Editing a helical minibinder against a bacterial metal-sulfur cluster assembly factor

The site on this bacterial metal-sulfur cluster assembly factor poses a mixed chemical problem. Leucine, proline and tryptophan side chains lie among acidic groups and arginines, and much of the surface is loop. A binder has to cover the nonpolar parts while leaving the neighboring charges and backbone groups with either water or a suitable partner.

The target sequence was: MDTVREALRSVVDPELHLNIVDLGLIYSIKESAPGKVHITMTLTTPGCPVGSAILQAVERVVEQLPGIEEVDVELTFEPRWTPEFITDEGRRFLNML

The starting design, a 90-residue minibinder, was: SNMAKLFAAIETLQIKLVLKFIDEAKSVSDKDLQKLIEKLAKEFKKKADELAAKVKGVDEKAFQAEKQFRLDQAKEKAQIIADKKIARNQ

Structure prediction before any mutation:
């Protein structure tokens, strides 16, 4: 699953310019069966206008990884995203802006 | 567009306000949390005005609405965090 998490760092929120892993949008990455990945994630707000593009990019990036047969991306707002979920690296990035 | 870039920068300021509140609230008594929120709100307004001043052709009515919307959102999030902190200390 570390390979999936690292690939997800290539998906960037186009408004904040920060990758979605450091933004804290990925709640879990689980392998339900060999090559079948379930990703639970959120968005910074429920009405995020770029949300569908982010979800599509997540699916596309993971589907392209070797050995991945199926990707299921679950969007949730439980818990609601909060800036507390931003990683230390993400905070350093945002402070440089 | 210039307005879209301005609004994205204001959203970044909004997130920074909440993060700064989380940090500074660690060293502030529960009774002073509201003062901290208002201090950071003033800083947000100043920085948002500074960002807008650098942008040519700003729709002033749209900017003021976005600024106020983002500030209200940030204060609400900070208030929720403050209320949780006070409850844990009870």
């Amino acid at each position: 699953m570390d390979t999936v998490r690292e690939a997800l760092r290539s998906v960037v929120d186009p408004e904040l310019h920060l990758n979605i892993v450091d933004l804290g949008l990925i709640y879990s990455i689980k392998e339900s069966a060999p090559g079948k990945v379930h990703i639970t994630m959120t968005l910074t707000t429920p009405g995020c206008p770029v949300g569908s593009a982010i979800l599509q990019a997540v699916e596309r990036v993971v589907e392209q990884l070797p050995g991945i047969e199926e990707v299921d991306v679950e969007l949730t707002f439980e818990p609601r995203w909060t800036p507390e979920f931003i990683t230390d690296e993400g905070r350093r990035f945002l402070n440089m802006l | 567009s210039n307005m879209a870039k301005l609004f994205a920068a204001i959203e970044t300021l909004q997130i920074k306000l909440v993060l700064k509140f989380i940090d500074e609230a660690k060293s502030v008594s529960d009774k002073d949390l509201q003062k901290l929120i208002e201090k950071l709100a003033k800083e947000f307004k100043k920085k948002a005005d500074e960002l807008a001043a650098k942008v040519k052709g700003v729709d002033e009515k749209a900017f003021q609405a976005e600024k106020q919307f983002r500030l209200d959102q940030a204060k609400e999030k900070a208030q929720i965090i403050a209320d949780k902190k006070i409850a844990r200390n009870q």

All structures and binding effects described here were computed, so however plausible, they remain predictions untested by measurement.

In the starting model, the binder's first helix made most of the contact, running from L16 of the target past its P83 and E84 to its C-terminal residues. The binder's third helix lay alongside. Every edit below is to the binder, and each variant was built on and compared with the current lead, initially the starting design.

The first variant carried E11→R in the first helix, and predicted affinity was essentially unchanged. The glutamate had rested against the target's L16, close to the like charge of its E15. Arginine kept the leucine contact, formed a salt bridge with E15 and hydrogen-bonded to the target's T44. These favorable-looking contacts brought no clear gain, and the edit was not kept.

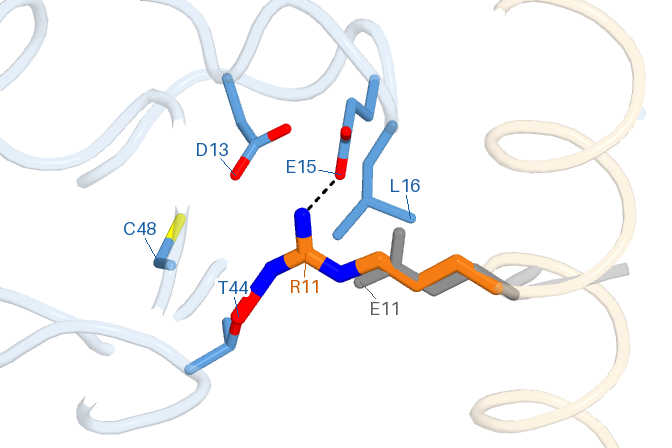
E11→R near the target's D13, E15, L16 and T44, with the old side chain in gray, the new one in orange and target residues in blue. Only one of the repeated predictions is pictured each time, with dashes for its possible hydrogen bonds; some don't hold up in repeat predictions, and the text doesn't count them.

With T12→R, also in the first helix, predicted affinity fell. The threonine had only grazed the target's L16 and L97, and the arginine variant could not be placed reliably on the target. A long, charged side chain may be a poor match for those leucines. The starting design remained the current lead.

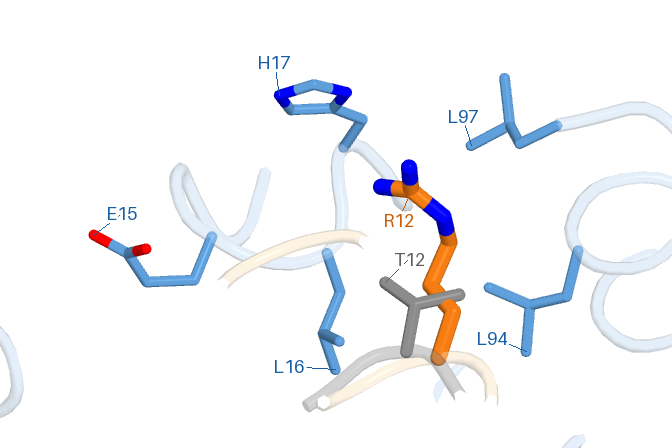
T12→R with the target's E15, L16, H17, L94 and L97.

K16→Y, a helical turn further along, lowered predicted affinity sharply and was discarded. The lysine had hydrogen-bonded to the backbone of the target's L94 and L97, while the tyrosine variant had no dependable binding geometry. A flexible chain ending in an ammonium group is well suited to reaching backbone carbonyls, and a rigid phenol probably could not take over that role.

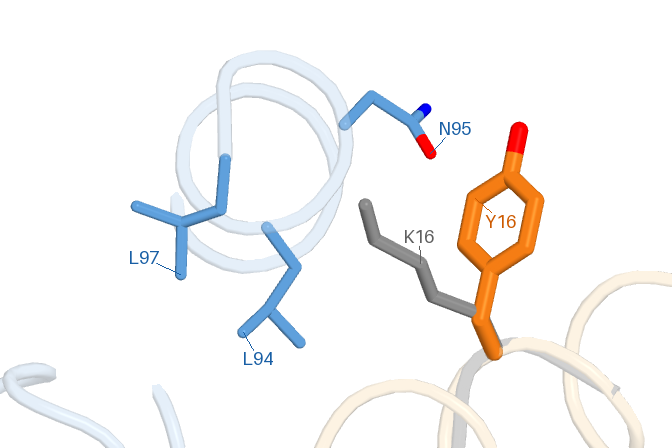
K16→Y beside the target's L94, N95 and L97, with the variant laid onto the earlier design's pose.

The next variant had L19→Y, and predicted affinity dropped steeply. This first-helix leucine had nestled against the target's P83 and R91. With tyrosine, the position of the binder became uncertain, suggesting that the spot suits a compact aliphatic group better than a long ring with a polar tip. Leucine stayed.

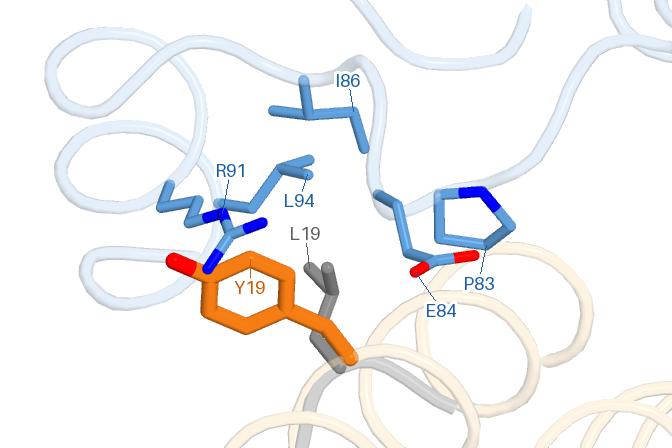
L19→Y among the target's P83, E84, I86, R91 and L94, with the variant superimposed on the earlier design's pose.

D83→E, in the third helix, left predicted affinity about where it was. Neither acid made lasting contact with the target, so an extra methylene with the same charge had little to alter. The edit was not carried forward.

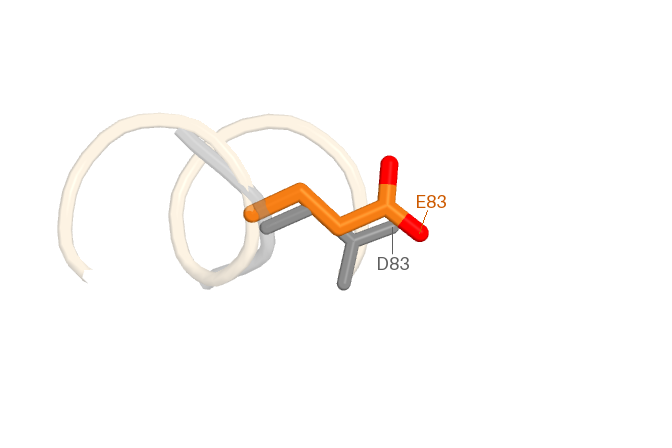
D83→E, with no target residue close enough to be drawn.

A65→K came next, and predicted affinity rose. Neither the alanine nor the lysine at this third-helix position engaged the target consistently, so the contacts do not explain the gain. An indirect effect on the helix or on overall charge is possible. This variant became the current lead.

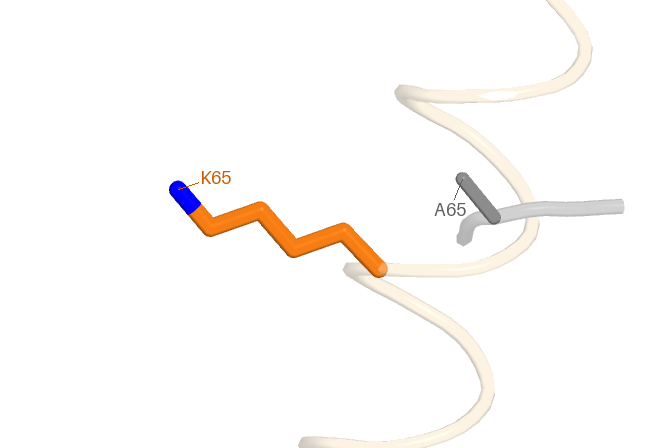
A65→K, with no target residue near enough to appear.

Combining L19→Y with K77→M produced a large fall in predicted affinity. In the current lead, L19 touched the target's P83, I86 and R91, while K77, in the third helix, hydrogen-bonded to the backbone of the target's W81 and lay against P83. The double variant gave no trustworthy arrangement of the complex. Because the tyrosine had already been damaging alone, the result said little about methionine. Neither edit was kept.

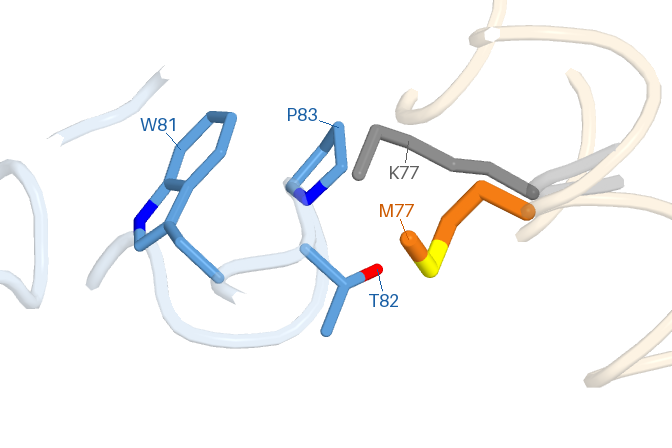
K77→M, from the variant also carrying L19→Y, laid onto the earlier design's pose by the target's W81, T82 and P83.

Predicted affinity fell sharply with E11→D. In the current lead, the glutamate contacted the target's L16 and hydrogen-bonded to its T44, despite the nearby negative charge of E15. The aspartate variant could not be docked with any certainty. Since both glutamate and arginine had been tolerated, reach may matter here: aspartate keeps the unfavorable charge while shortening the chain that met L16 and T44. The edit was dropped.

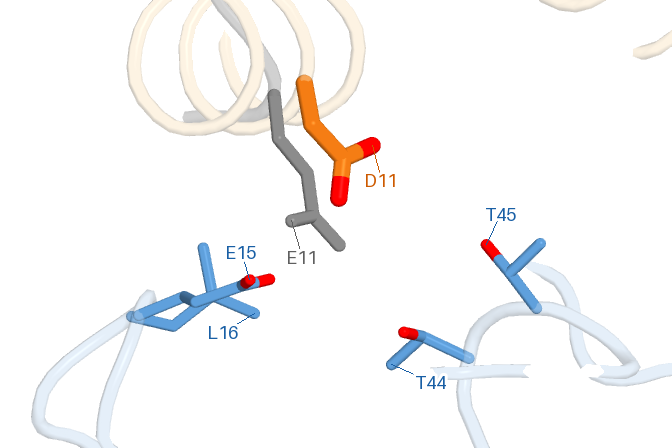
E11→D with the target's E15, L16, T44 and T45.

K77→W raised predicted affinity by a large margin. Tryptophan preserved the hydrogen bond to the backbone of the target's W81 and spread the contact from P83 alone across W81, T82 and P83. An indole offers a broad, flat face together with a hydrogen-bond donor, which plausibly suits this stretch of ring-shaped side chains and accessible backbone.

The surrounding interface shifted too. The binder's E76 gained a salt bridge with the target's R80, and its I80 met the target's T82. Hydrogen bonds from the binder's E11 and R70 to the target's T44 and T45, respectively, were lost, as was the contact of the binder's I15 with W81. The gain may therefore reflect some resettling as well as the indole itself. The variant, holding K65 and W77, became the current lead.

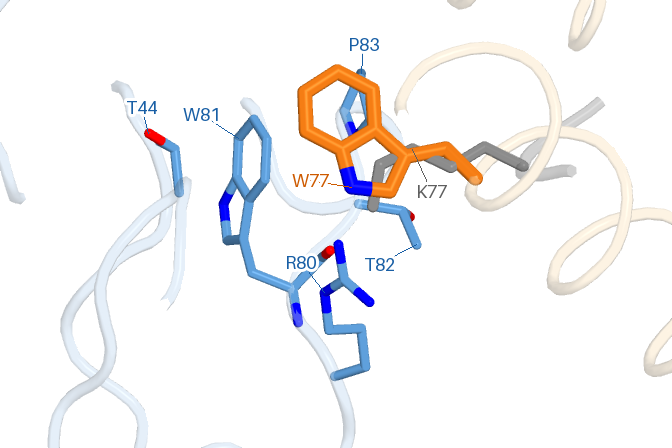
K77→W with the target's T44, R80, W81, T82 and P83.

After E66→R, predicted affinity held level. This third-helix position had no persistent partner on the target with either charge, and the edit was set aside. Although it neighbored position 65, adding positive charge here did not repeat the earlier gain.

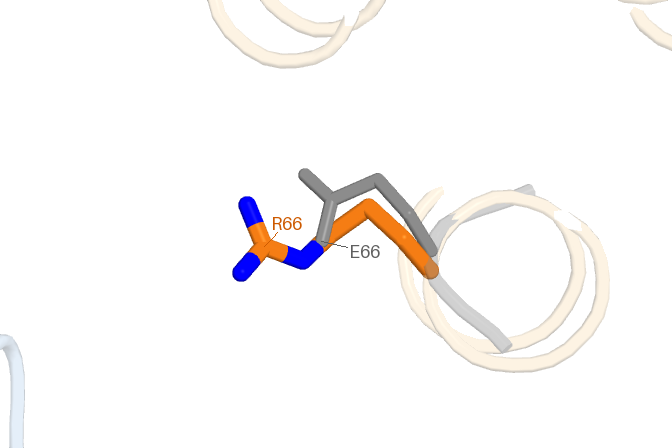
E66→R, with no target residue within drawing range.

I81→V made no appreciable difference to predicted affinity. The isoleucine, late in the third helix, had leaned on the target's E84, whereas the smaller valine only brushed T82 and E84. That contact apparently contributed little. The current lead kept isoleucine.

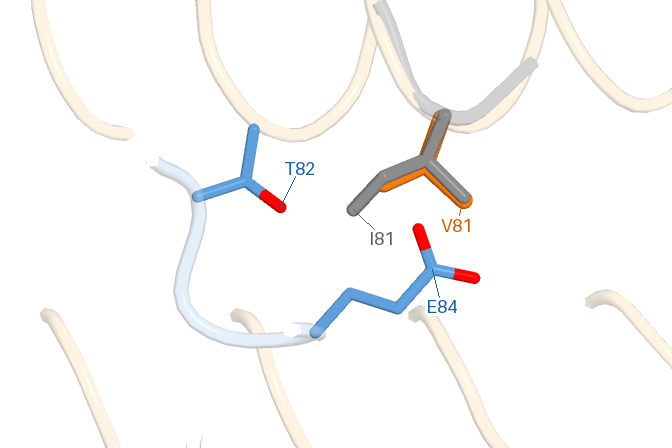
I81→V beside the target's T82 and E84.

The charge reversal K56→D also left predicted affinity much the same. The residue sat in a binder loop and stayed clear of the target in both forms, consistent with a position that faces solvent. It was not adopted.

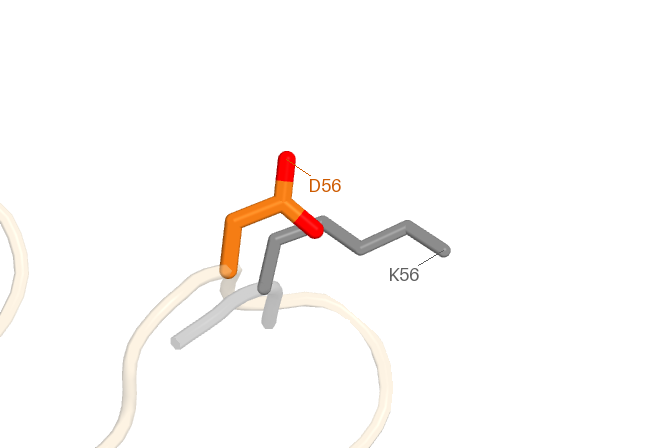
K56→D, with no target residue close enough to show.

L19→Y was then made on the lead containing K65 and W77, and predicted affinity fell. This time the complex could be interpreted. Tyrosine retained the leucine's contacts with the target's P83 and R91, added a hydrogen bond to the P83 backbone and reached the target's M96. The binder's T12, I15 and K16 also met M96, but K16 lost its hydrogen bond to the backbone of the target's L97. The larger ring may have rearranged the target's C-terminal tail at a cost that the new contacts did not repay. Leucine was retained.

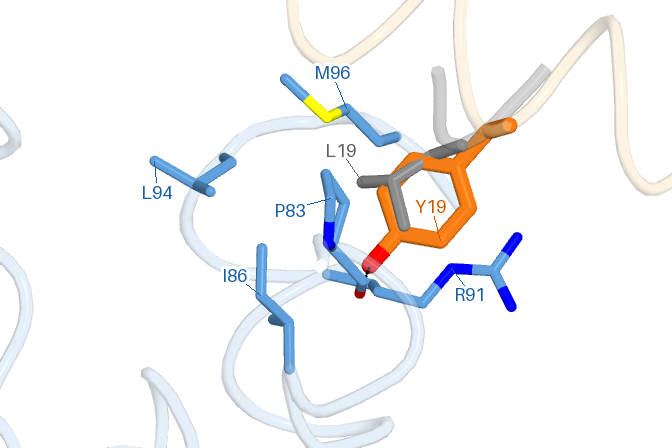
L19→Y among the target's P83, I86, R91, L94 and M96.

With I80→L in the third helix, predicted affinity scarcely moved. Isoleucine had sat against the target's T82, and leucine made only glancing contact with R80 and T82. The branching of the side chain seemed to matter little there, and the current lead stood.

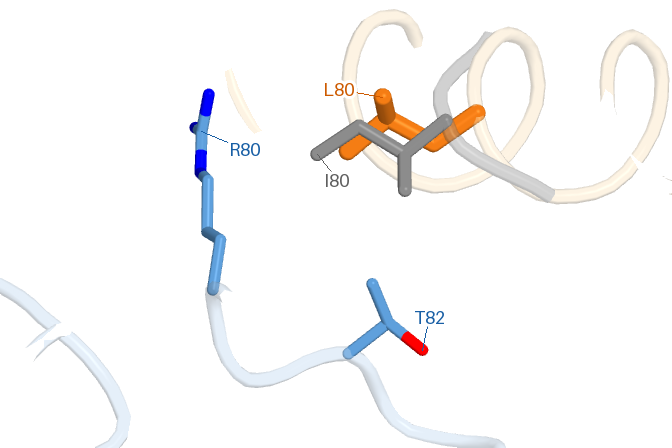
I80→L next to the target's R80 and T82.

E11→R and T12→I were made together, and predicted affinity rose. In the current lead, E11 lay near the like charges of the target's D13 and E15. Arginine formed salt bridges with both, kept the contact with the target's L16 and hydrogen-bonded to its T44. At position 12, isoleucine touched the target's L97 as threonine had, but with a wholly nonpolar side chain. Both changes make chemical sense, yet neither can take the credit: E11→R alone had been neutral in an earlier background, and T12→I was never tested alone. Both were carried into the new current lead.

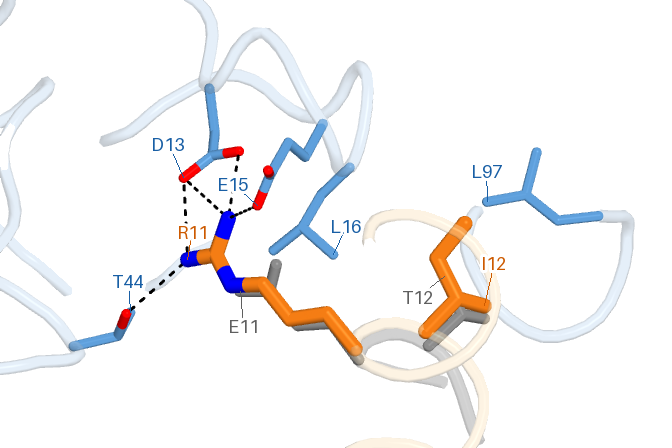
E11→R and T12→I with the target's D13, E15, L16, T44 and L97.

E76→D kept predicted affinity about the same. The shorter acid in the third helix still formed the salt bridge with the target's R80, perhaps because arginine is flexible enough to meet either length. Glutamate stayed in the current lead.

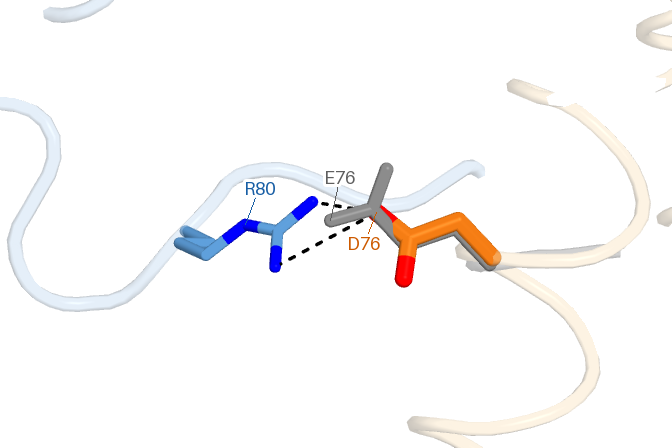
E76→D opposite the target's R80.

Pairing D23→E with E76→R brought no clear change in predicted affinity. D23, in the first helix, had formed a salt bridge with the target's R91, which the glutamate hardly reached. At position 76, the salt bridge with the target's R80 gave way to neighboring positive charges. Losing both bridges at so little cost suggests that they were worth little, as is common for ion pairs exposed to water. The edits were not kept.

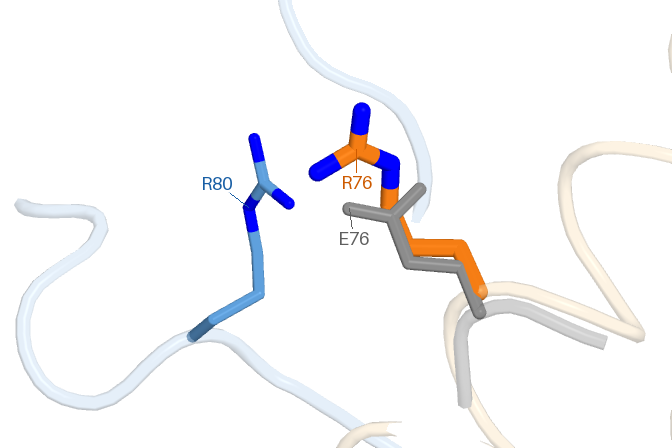
E76→R, from the variant also carrying D23→E, near the target's R80.

With K16→P and V18→F in the first helix, predicted affinity fell a long way. Proline gave up the lysine's hydrogen bonds to the backbone of the target's L94 and L97, while phenylalanine extended the valine's contact with the target's P83 to T82. The binder's I15 gained contact with the target's I86 and L94, but its A8 parted from E15, its L19 from I86, and its D23 from R91. Proline tends to distort a helix, and the other replacement of K16 had also fared badly, so it is the likelier cause, although the edits were not separated. Both were discarded.

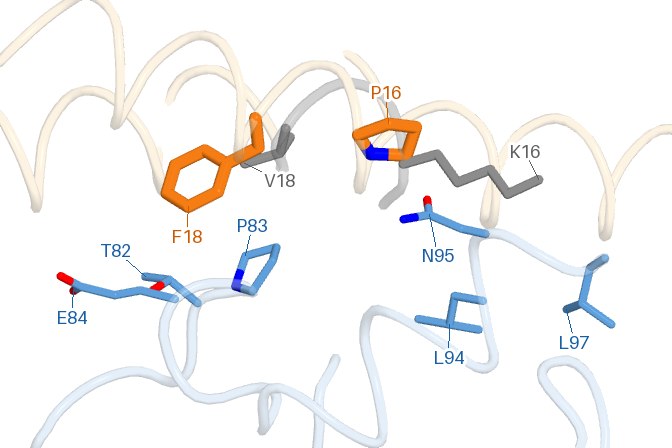
K16→P and V18→F with the target's T82, P83, E84, L94, N95 and L97.

The best design overall carried E11→R, T12→I, A65→K and K77→W. Its modelled interface was well defined, and its predicted affinity was far above that of the starting design.

Its sequence was: SNMAKLFAAIRILQIKLVLKFIDEAKSVSDKDLQKLIEKLAKEFKKKADELAAKVKGVDEKAFQKEKQFRLDQAKEWAQIIADKKIARNQ

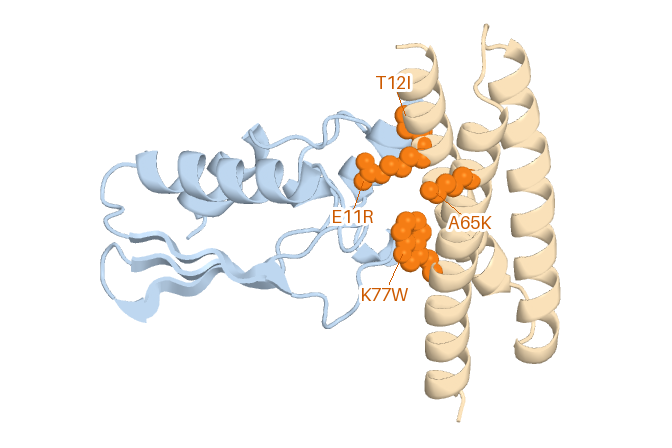
The whole final complex, with the target in pale blue, the binder in pale orange and the side chains that differ from the start as orange spheres.

For this target, the predictions favor a binder that covers P83 and its neighbors from two helices. On the third helix, they favor tryptophan at 77, lying across the target's W81 to P83 and hydrogen-bonding to the backbone. On the first, they favor leucine at 19 against the target's P83, I86 and R91, and lysine at 16 reaching the backbone of its L94 and L97. Arginine at 11, facing the target's D13 and E15, is favored as a pair with isoleucine at 12 against its L97. The binder's I15, V18 and I22 add nonpolar contact and its F69, R70 and Q73 meet the target's T45, though none was varied alone. Lysine at 65 is also favored, for reasons the contacts do not reveal.

The predictions argue against tyrosine at binder positions 16 or 19, arginine at 12, aspartate at 11 and, less certainly, proline at 16. They show little preference among the side chains tried at binder positions 23, 56, 66, 76, 80, 81 and 83. Additional hydrogen bonds or salt bridges did not by themselves ensure higher predicted affinity, and the largest gain came with a side chain that covered more of the target while preserving an existing backbone hydrogen bond.